Mutating a minibinder against a rubrerythrin diiron-binding domain-containing protein

The target was a bacterial rubrerythrin diiron-binding domain-containing protein, possibly a single domain of it. Its binding site lay mostly on helices, where hydrophobic side chains were mixed with charged ones.

Target sequence: MPPVFSETMLLNIAIGIETRGITFYDIMAKSSDSEAARTVFKYLVEMEREHLQTFRDLLGRAEEGEDRETLSEGRVAYLQTLVDSAVFTDDLITGEMATQADSDVKALELALSAEKDAILFYYEIRDDLPQRLAPAIKRILAEEKSHLQHLSDVKKRLASA

Starting minibinder, 63 residues: QSDDFEDFPYDFFDLDERERRLLADAFRARRAARRAGNSDEAWRRYSRAVFAFLGAHRRRAQQ

Folding the sequences together gives this model.
């Protein structure tokens, strides 16, 4: 089997996570019934685009480097299972979920689940990435926590209405 | 690299007591696995603890 380079693999998974989030949030920013839901989804699109660009920049630098750390096959299998268990599994399914969400509360529930999946993955991989990436991962993780707060607040407001 | 989870957003995950214990067990197993390096046994214990937590949380969240 060809070696699986930890930095490149993890950054590509992170890019996928952010891309699927953008797909969902962009559709919901355009289609949610309440202004509060549309506003939080618009905000999340912009934040996730910034995260995506950050991960793409980091990936470009990693592909230029000569340091070729690898992950054990067991670690790779675990991380892949973690990703495959996420609510947003691929771009097509994610777009269909956004289109088929039948209420703003349901869309917010899916978004909360996706943010939790992202947080768990980023917490999981902090120790697998080179130390030079730690500030970026820490910042993005803090922003994901803020996303949870905003989504939760809007969901509670709409569910009470 | 942080070994503690003081910044983990426990409140936003809305965890019950069982889920909190399962998550704490998972974090403890992760610390043990890092101290053991790439030990397959420590890594497998950690993986099982994580999926025990995730299974419990996801099932309750769907109620």
């Amino acid at each position: 089997m060809p070696p699986v380079f930890s930095e490149t693999m993890l950054l590509n998974i992170a890019i996928g996570i952010e891309t699927r989030g953008i797909t969902f949030y962009d559709i919901m920013a355009k289609s949610s019934d309440s202004e509060a839901a549309r506003t939080v989804f618009k905000y999340l699109v912009e934040m996730e685009r910034e995260h995506l660009q950050t991960f793409r920049d980091l990936l470009g630098r990693a592909e230029e480097g000569e340091d070729r750390e690898t992950l054990s096959e067991g670690r790779v299998a675990y991380l892949q299972t973690l990703v495959d268990s996420a609510v947003f599994t691929d771009d097509l399914i994610t777009g269909e979920m956004a289109t088929q969400a039948d209420s703003d509360v349901k869309a917010l529930e899916l978004a909360l689940s996706a943010e939790k999946d992202a947080i768990l993955f980023y917490y999981e991989i902090r120790d697998d990435l080179p130390q030079r990436l730690a500030p970026a991962i820490k910042r993005i993780l803090a922003e994901e926590k803020s996303h949870l707060q905003h989504l939760s607040d809007v969901k509670k407001r709409l569910a009470s209405a | 690299q942080s070994d503690d989870f003081e910044d983990f957003p426990y409140d936003f995950f809305d965890l019950d007591e069982r889920e909190r214990r399962l998550l704490a067990d998972a974090f403890r197993a992760r610390r043990a696995a890092r101290r053991a390096g790439n030990s397959d046994e420590a890594w497998r214990r950690y993986s099982r603890a994580v999926f025990a937590f995730l299974g419990a949380h996801r099932r309750r969240a769907q109620q």

Nothing was measured in the laboratory; all structures and effects on binding were computed.

In the starting complex, the binder's N-terminal loop laid F5, F8, P9, F12 and F13 over a target surface that included I119, L120, Y123 and L148. The binder's first helix reached target D127 through R34. Its second helix ran past target R75, Y78, T81 and L82 and made polar contacts with target S85, K116, D117 and E124. Each round mutated the best design so far, called the baseline, and was judged against it.

Round 1. The predicted effect of Q1->V on binding was about neutral. This position, at the tip of the binder's N-terminal loop, kept no lasting contact with the target as either glutamine or valine, so the added hydrophobicity probably had nothing to act on. The starting design remained the baseline.

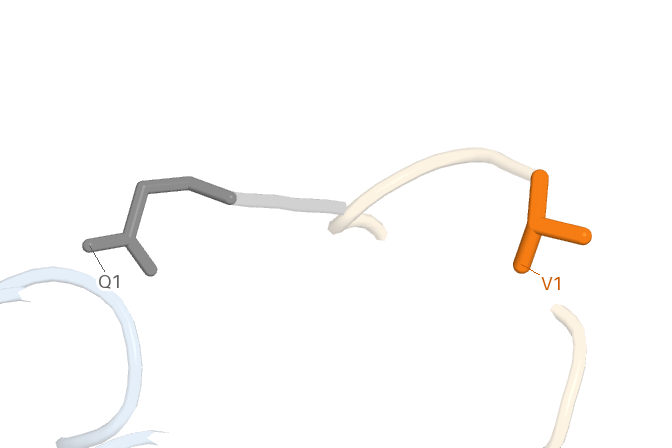
Q1->V, with the old binder laid onto the new pose, the old side chain gray and the new one orange; target residues, blue in close-ups, are too distant to appear here. Only one of the repeated predictions is pictured each time, with dashes for its possible hydrogen bonds; the text goes by what most predictions agree on, which may be fewer bonds.

Round 2. F51->R was predicted to destabilize the complex. In the second helix, the phenylalanine had rested against target Y78, T81 and L82, whereas the arginine variant could not be placed reliably on the target. A charged side chain probably suited this largely nonpolar patch poorly, since burying a charge means stripping away its water. The mutation was dropped.

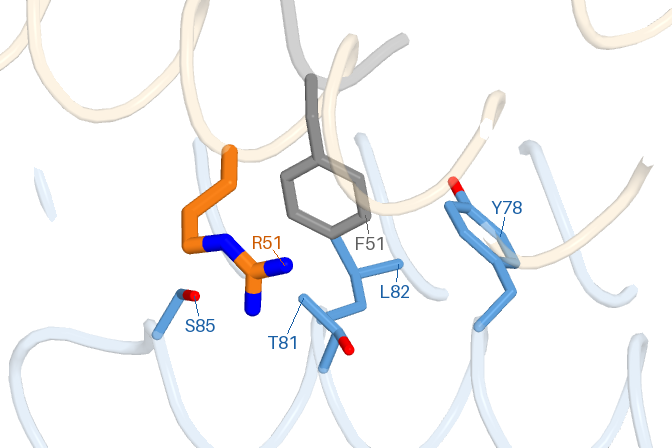
F51->R beside target Y78, T81, L82 and S85.

Round 3. With H57->Q, the binder's predicted affinity slipped. The histidine, late in the second helix, had formed a hydrogen bond with target K116, and the variant had no dependable binding geometry. Glutamine can also accept hydrogen bonds, so the result suggested that the shape or positioning of the histidine ring mattered too. H57 stayed.

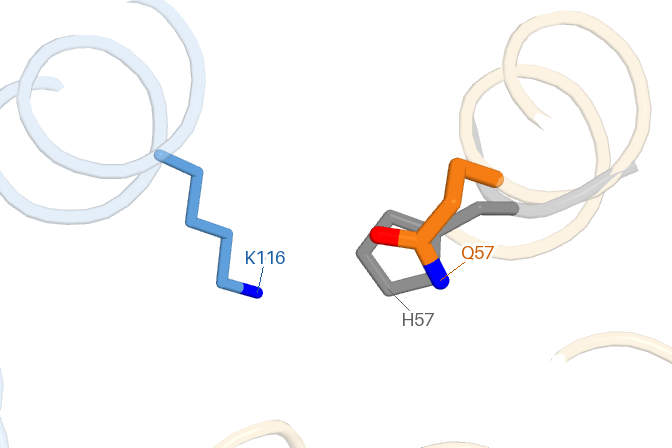
H57->Q near target K116, with the variant laid onto the earlier design's pose.

Round 4. The variant carrying F13->Y and S47->M showed a large decrease in predicted affinity. Binder F13, in the loop, had nestled against target K116, I119 and L120, while S47, in the second helix, had touched target Y78. After mutation, the binder's placement became uncertain. Tyrosine may have pushed a hydroxyl into nonpolar surroundings, or methionine may have crowded Y78, but the two effects could not be separated. Neither mutation was kept.

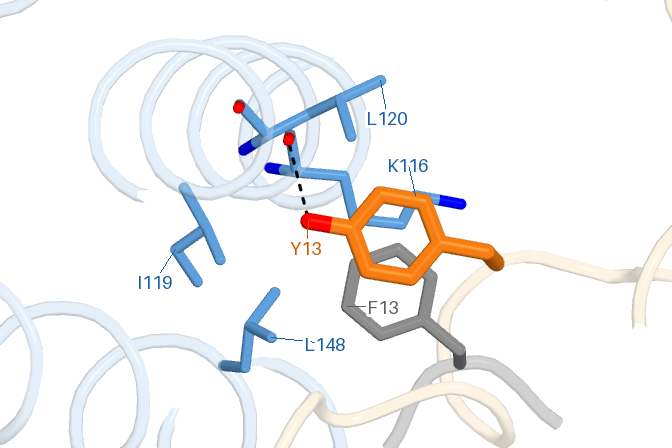
F13->Y with target K116, I119, L120 and L148.

Round 5. The computed effect of W43->M on binding was an improvement. Near the start of the second helix, tryptophan had leaned on target R75, whereas methionine reached G74, R75 and Y78. Elsewhere, binder N38 gained a backbone hydrogen bond to target S72, and binder F51 lost contact with target Y78. A slim, flexible side chain may have followed this surface better than a broad, rigid ring. This variant became the baseline.

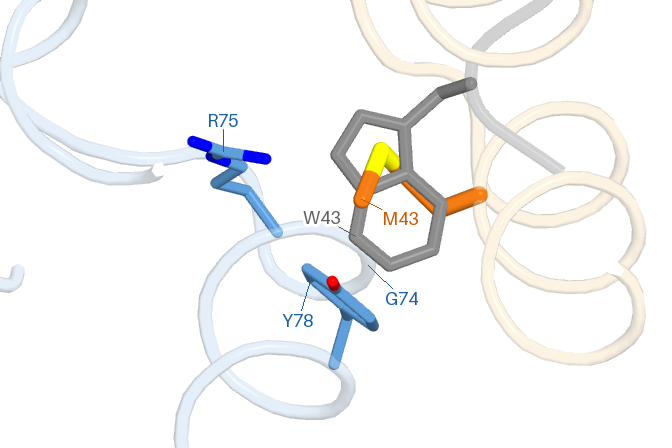
W43->M alongside target G74, R75 and Y78.

Round 6. H57->Y strongly destabilized the modelled complex. The baseline had the hydrogen bond from binder H57 to target K116, but no trustworthy arrangement emerged with tyrosine. Since neither an amide nor a larger aromatic ring had replaced histidine successfully, the position appeared to favor a compact polar ring. The baseline was unchanged.

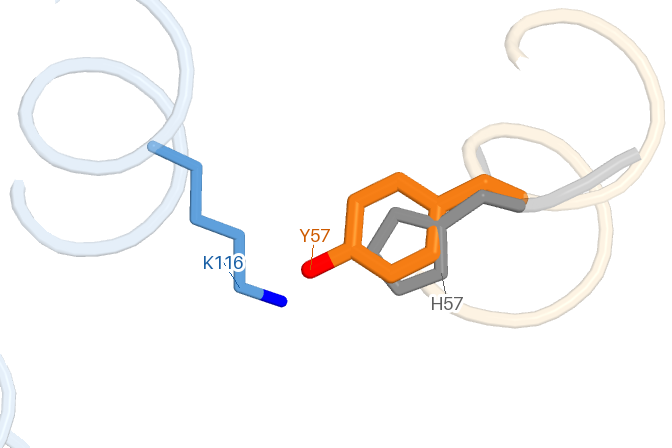
H57->Y near target K116, with the variant superimposed on the earlier design's pose.

Round 7. When F12->E was made, predicted affinity climbed. In the baseline, this loop phenylalanine had contacted target K145 and L148, and glutamate retained only L148. Its neighbor, binder F13, gained a backbone hydrogen bond to target K116 and a contact with L148, while binder R58 lost a hydrogen bond to target S85. The loop may have settled more favorably around F13. A negative charge near target K145 might also have helped, although no salt bridge appeared. E12 was carried forward with M43.

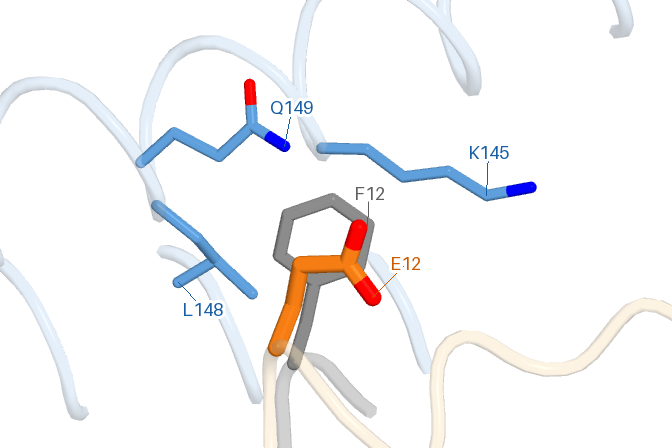
F12->E with target K145, L148 and Q149.

Round 8. The predicted affinity of the D7->E and R58->D variant decreased sharply. Binder D7, in the loop, had made backbone hydrogen bonds to target Y123 and K145 and a salt bridge with R126. Binder R58, in the second helix, had bonded to the backbone of target S85 and paired with D117. The variant sat differently, with E7 making no lasting contact and D58 pairing with target K145. Reversing the charge opposite D117 was a plausible cause, though the longer acid at position 7 could have contributed. Both mutations were discarded.

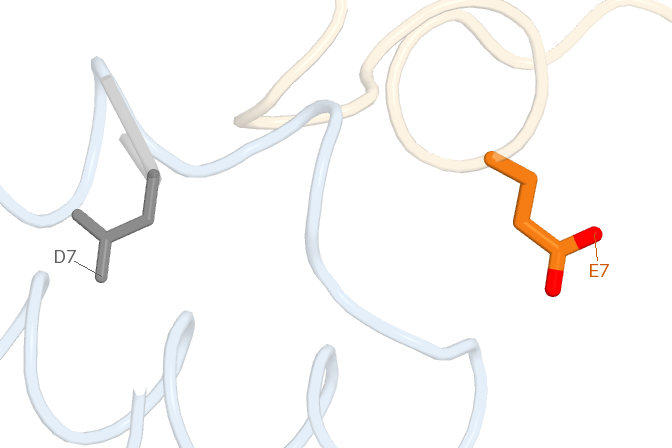
D7->E, with the old binder laid onto the new pose and no target residue near enough to draw.

Round 9. The predicted effect of R58->H on binding was a large reduction. Arginine's salt bridge with target D117 and its hydrogen bond to the S85 backbone gave way to a glancing contact with D117. Histidine is shorter and usually uncharged, so this single mutation suggested that the position needed reach and positive charge, a reading consistent with round 8. R58 was retained.

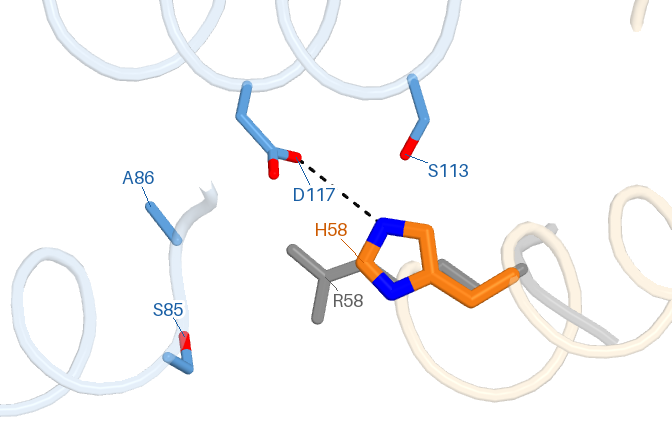
R58->H among target S85, A86, S113 and D117.

Round 10. Together, A29->L and A56->V were predicted to stabilize the complex. Neither position, in the first and second helices respectively, held a steady contact with the target before or after. Binder R58 regained its hydrogen bond to target S85. Meanwhile, target Y123 lost a backbone hydrogen bond with binder D7 and a contact with binder P9, and the backbone of target E124 lost a hydrogen bond from binder R30. These shifts did not explain the gain. Larger nonpolar side chains may have altered the binder's own packing, but neither mutation was tested alone. Both entered the baseline.

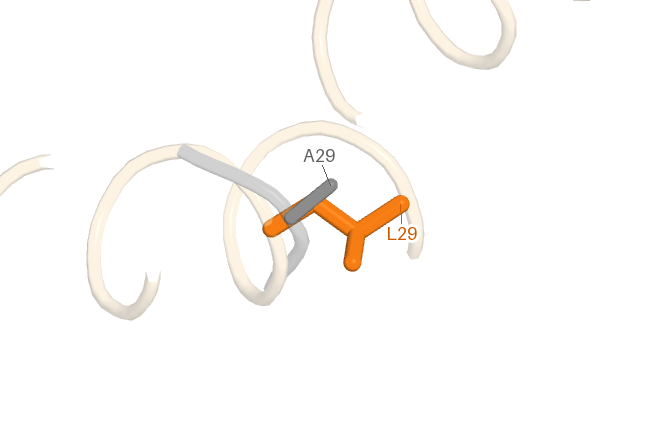
A29->L, with no target residue close enough to show.

Round 11. With F13->N, predicted affinity fell steeply. The loop phenylalanine had covered target K116, I119, L120 and L148, and the asparagine variant found no well-defined position on the target. A small polar amide probably could not replace a ring lying across aliphatic side chains and the hydrocarbon stem of a lysine. F13 stayed.

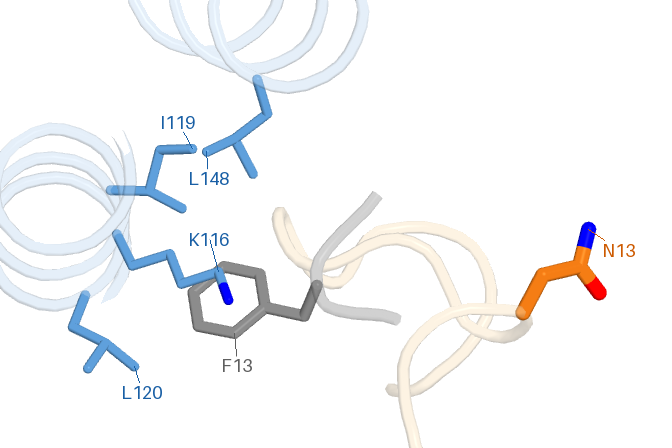
F13->N with target K116, I119, L120 and L148, the variant laid onto the earlier design's pose.

Round 12. The variant combining D16->N and V50->F had decreased affinity in the prediction. Loop position 16 had no stable target contact in either form. In the second helix, V50 had touched target Y78, whereas F50 met F88 and E124. New contacts appeared, including binder F51 with target V87, binder F53 with target L120, and a salt bridge from binder D7 to target K145. However, binder R30, F51 and H57 lost their respective links to target D127, T81 and K116. The bulkier ring may have shifted the helix, although D16->N could not be ruled out as a cause. The baseline stood.

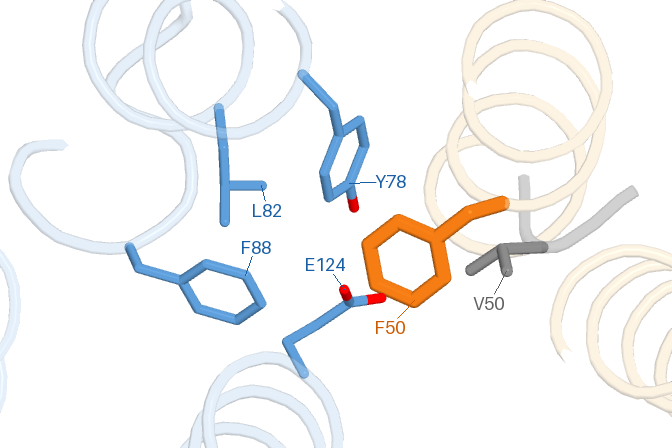
V50->F amid target Y78, L82, F88 and E124.

Round 13. Judged against the baseline, the computed effect of R30->Q was a reduction in binding. From the first helix, arginine had formed salt bridges with target E124 and D127, despite lying near the positive charge of target R75. Glutamine only grazed E124. Attraction to the acidic pair apparently outweighed any repulsion from R75, and R30 was kept.

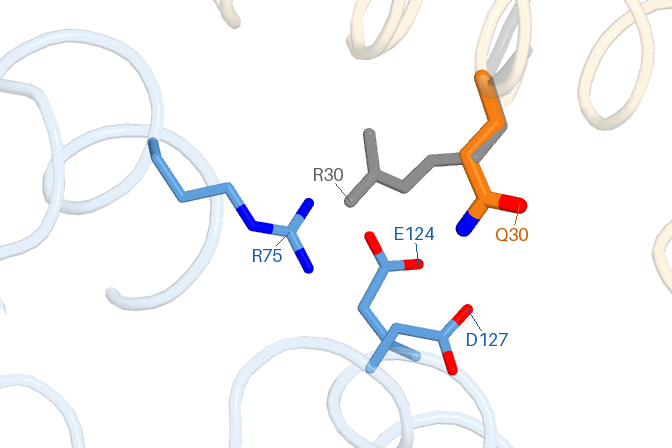
R30->Q facing target R75, E124 and D127.

Round 14. The pairing of F8->D and L54->Y destabilized the modelled complex. Binder F8, in the loop, had lain against target L120 and Y123, and L54, in the second helix, had brushed L82 and L120. In the variant's altered pose, D8 had no regular partner, while Y54 hydrogen-bonded to target T23 and the F24 backbone and touched D91, T94 and G95. Losing the loop's aromatic ring, adding bulk to the helix, or both may have disfavored the original arrangement. Neither mutation was adopted.

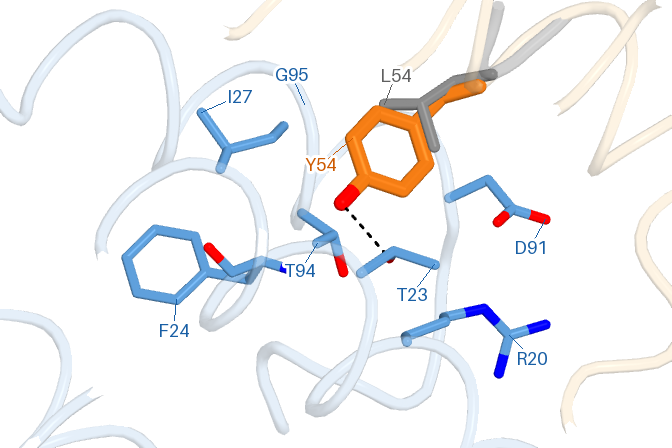
L54->Y with target residues including T23, F24, D91, T94 and G95, the old binder laid onto the new pose.

Round 15. When P9->T and F13->I were made together, predicted affinity dropped greatly. In the loop, P9 had rested on target I119 and K145, next to the patch covered by F13. The binder adopted another pose, in which T9 had no persistent contact and I13 touched target A134 and K138 and made a backbone hydrogen bond to R126. Proline's rigidity and phenylalanine's flat face may both have helped seat the loop, but this round could not apportion the loss. The baseline was retained.

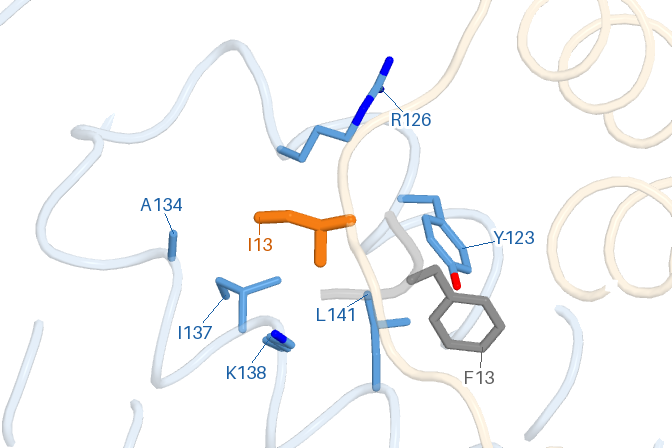
F13->I with target residues including R126, A134 and K138, the old binder laid onto the new pose.

Round 16. The E12->I variant's predicted affinity decreased. The loop glutamate had touched only target L148, whereas isoleucine reached K145, L148 and Q149, and binder R30 recovered its hydrogen bond to the backbone of target E124. The added contacts did not account for the loss. Because glutamate had outperformed both phenylalanine and isoleucine, charge or polarity seemed more useful here than hydrophobic coverage. E12 remained.

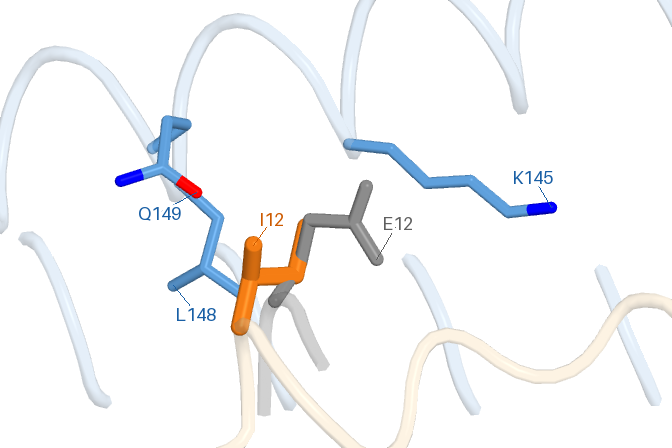
E12->I beside target K145, L148 and Q149.

Round 17. The predicted effect of Y46->T on binding was a large reduction. In the second helix, tyrosine had pressed against target Y78 and E124 and hydrogen-bonded to E124. The threonine variant could not be positioned with confidence. Threonine also carries a hydroxyl, but it probably lacked the length and ring surface to serve both roles, and it is less favorable in helices. The mutation was rejected.

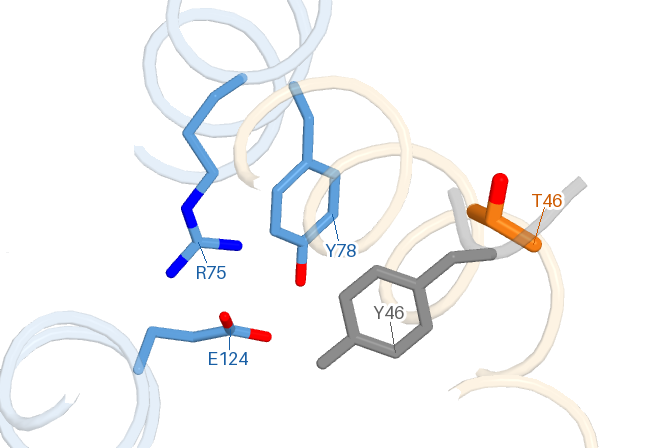
Y46->T near target R75, Y78 and E124, with the variant laid onto the earlier design's pose.

The best design overall was the baseline set in round 10, carrying F12->E, A29->L, W43->M and A56->V. It was predicted to bind far better than the starting design, and its interface was modelled with confidence.

Final sequence: QSDDFEDFPYDEFDLDERERRLLADAFRLRRAARRAGNSDEAMRRYSRAVFAFLGVHRRRAQQ

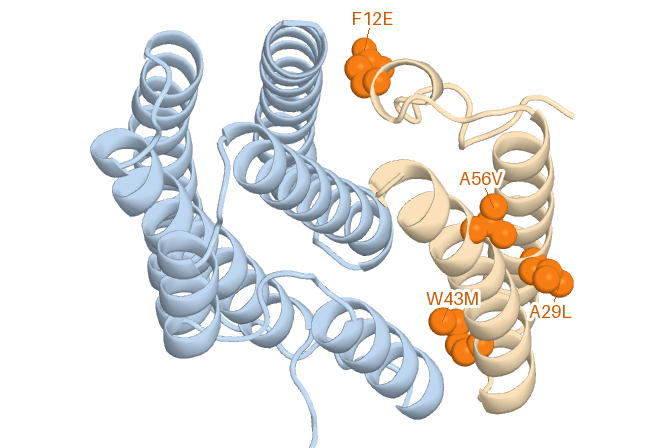
The whole final complex, with the target pale blue, the binder pale orange and the side chains that differ from the start shown as orange spheres.

The predictions favored a binder that covered two largely hydrophobic areas of this target. On the first, formed by target I119, L120, Y123 and L148, they favored phenylalanine at binder position 13, accompanied by F5, F8 and P9, whose individual contributions were not isolated. Glutamate was preferred at position 12. On the second, around target Y78 and L82, they favored a flexible methionine at binder position 43, tyrosine at 46 and phenylalanine at 51, with the small S47 and V50 left in place.

Around these areas, the predictions favored long, positive arginines at binder position 30, facing target E124 and D127, and at 58, facing target D117, along with histidine at 57 for target K116. Binder L29 and V56 were favored as a pair despite lacking steady target contacts. The changes to avoid, by these predictions, were small polar replacements for binder F13 or Y46, a positive charge at 51, replacement of H57, loss of either interface arginine at 30 or 58, and hydrophobic bulk at 12, even where it added contacts.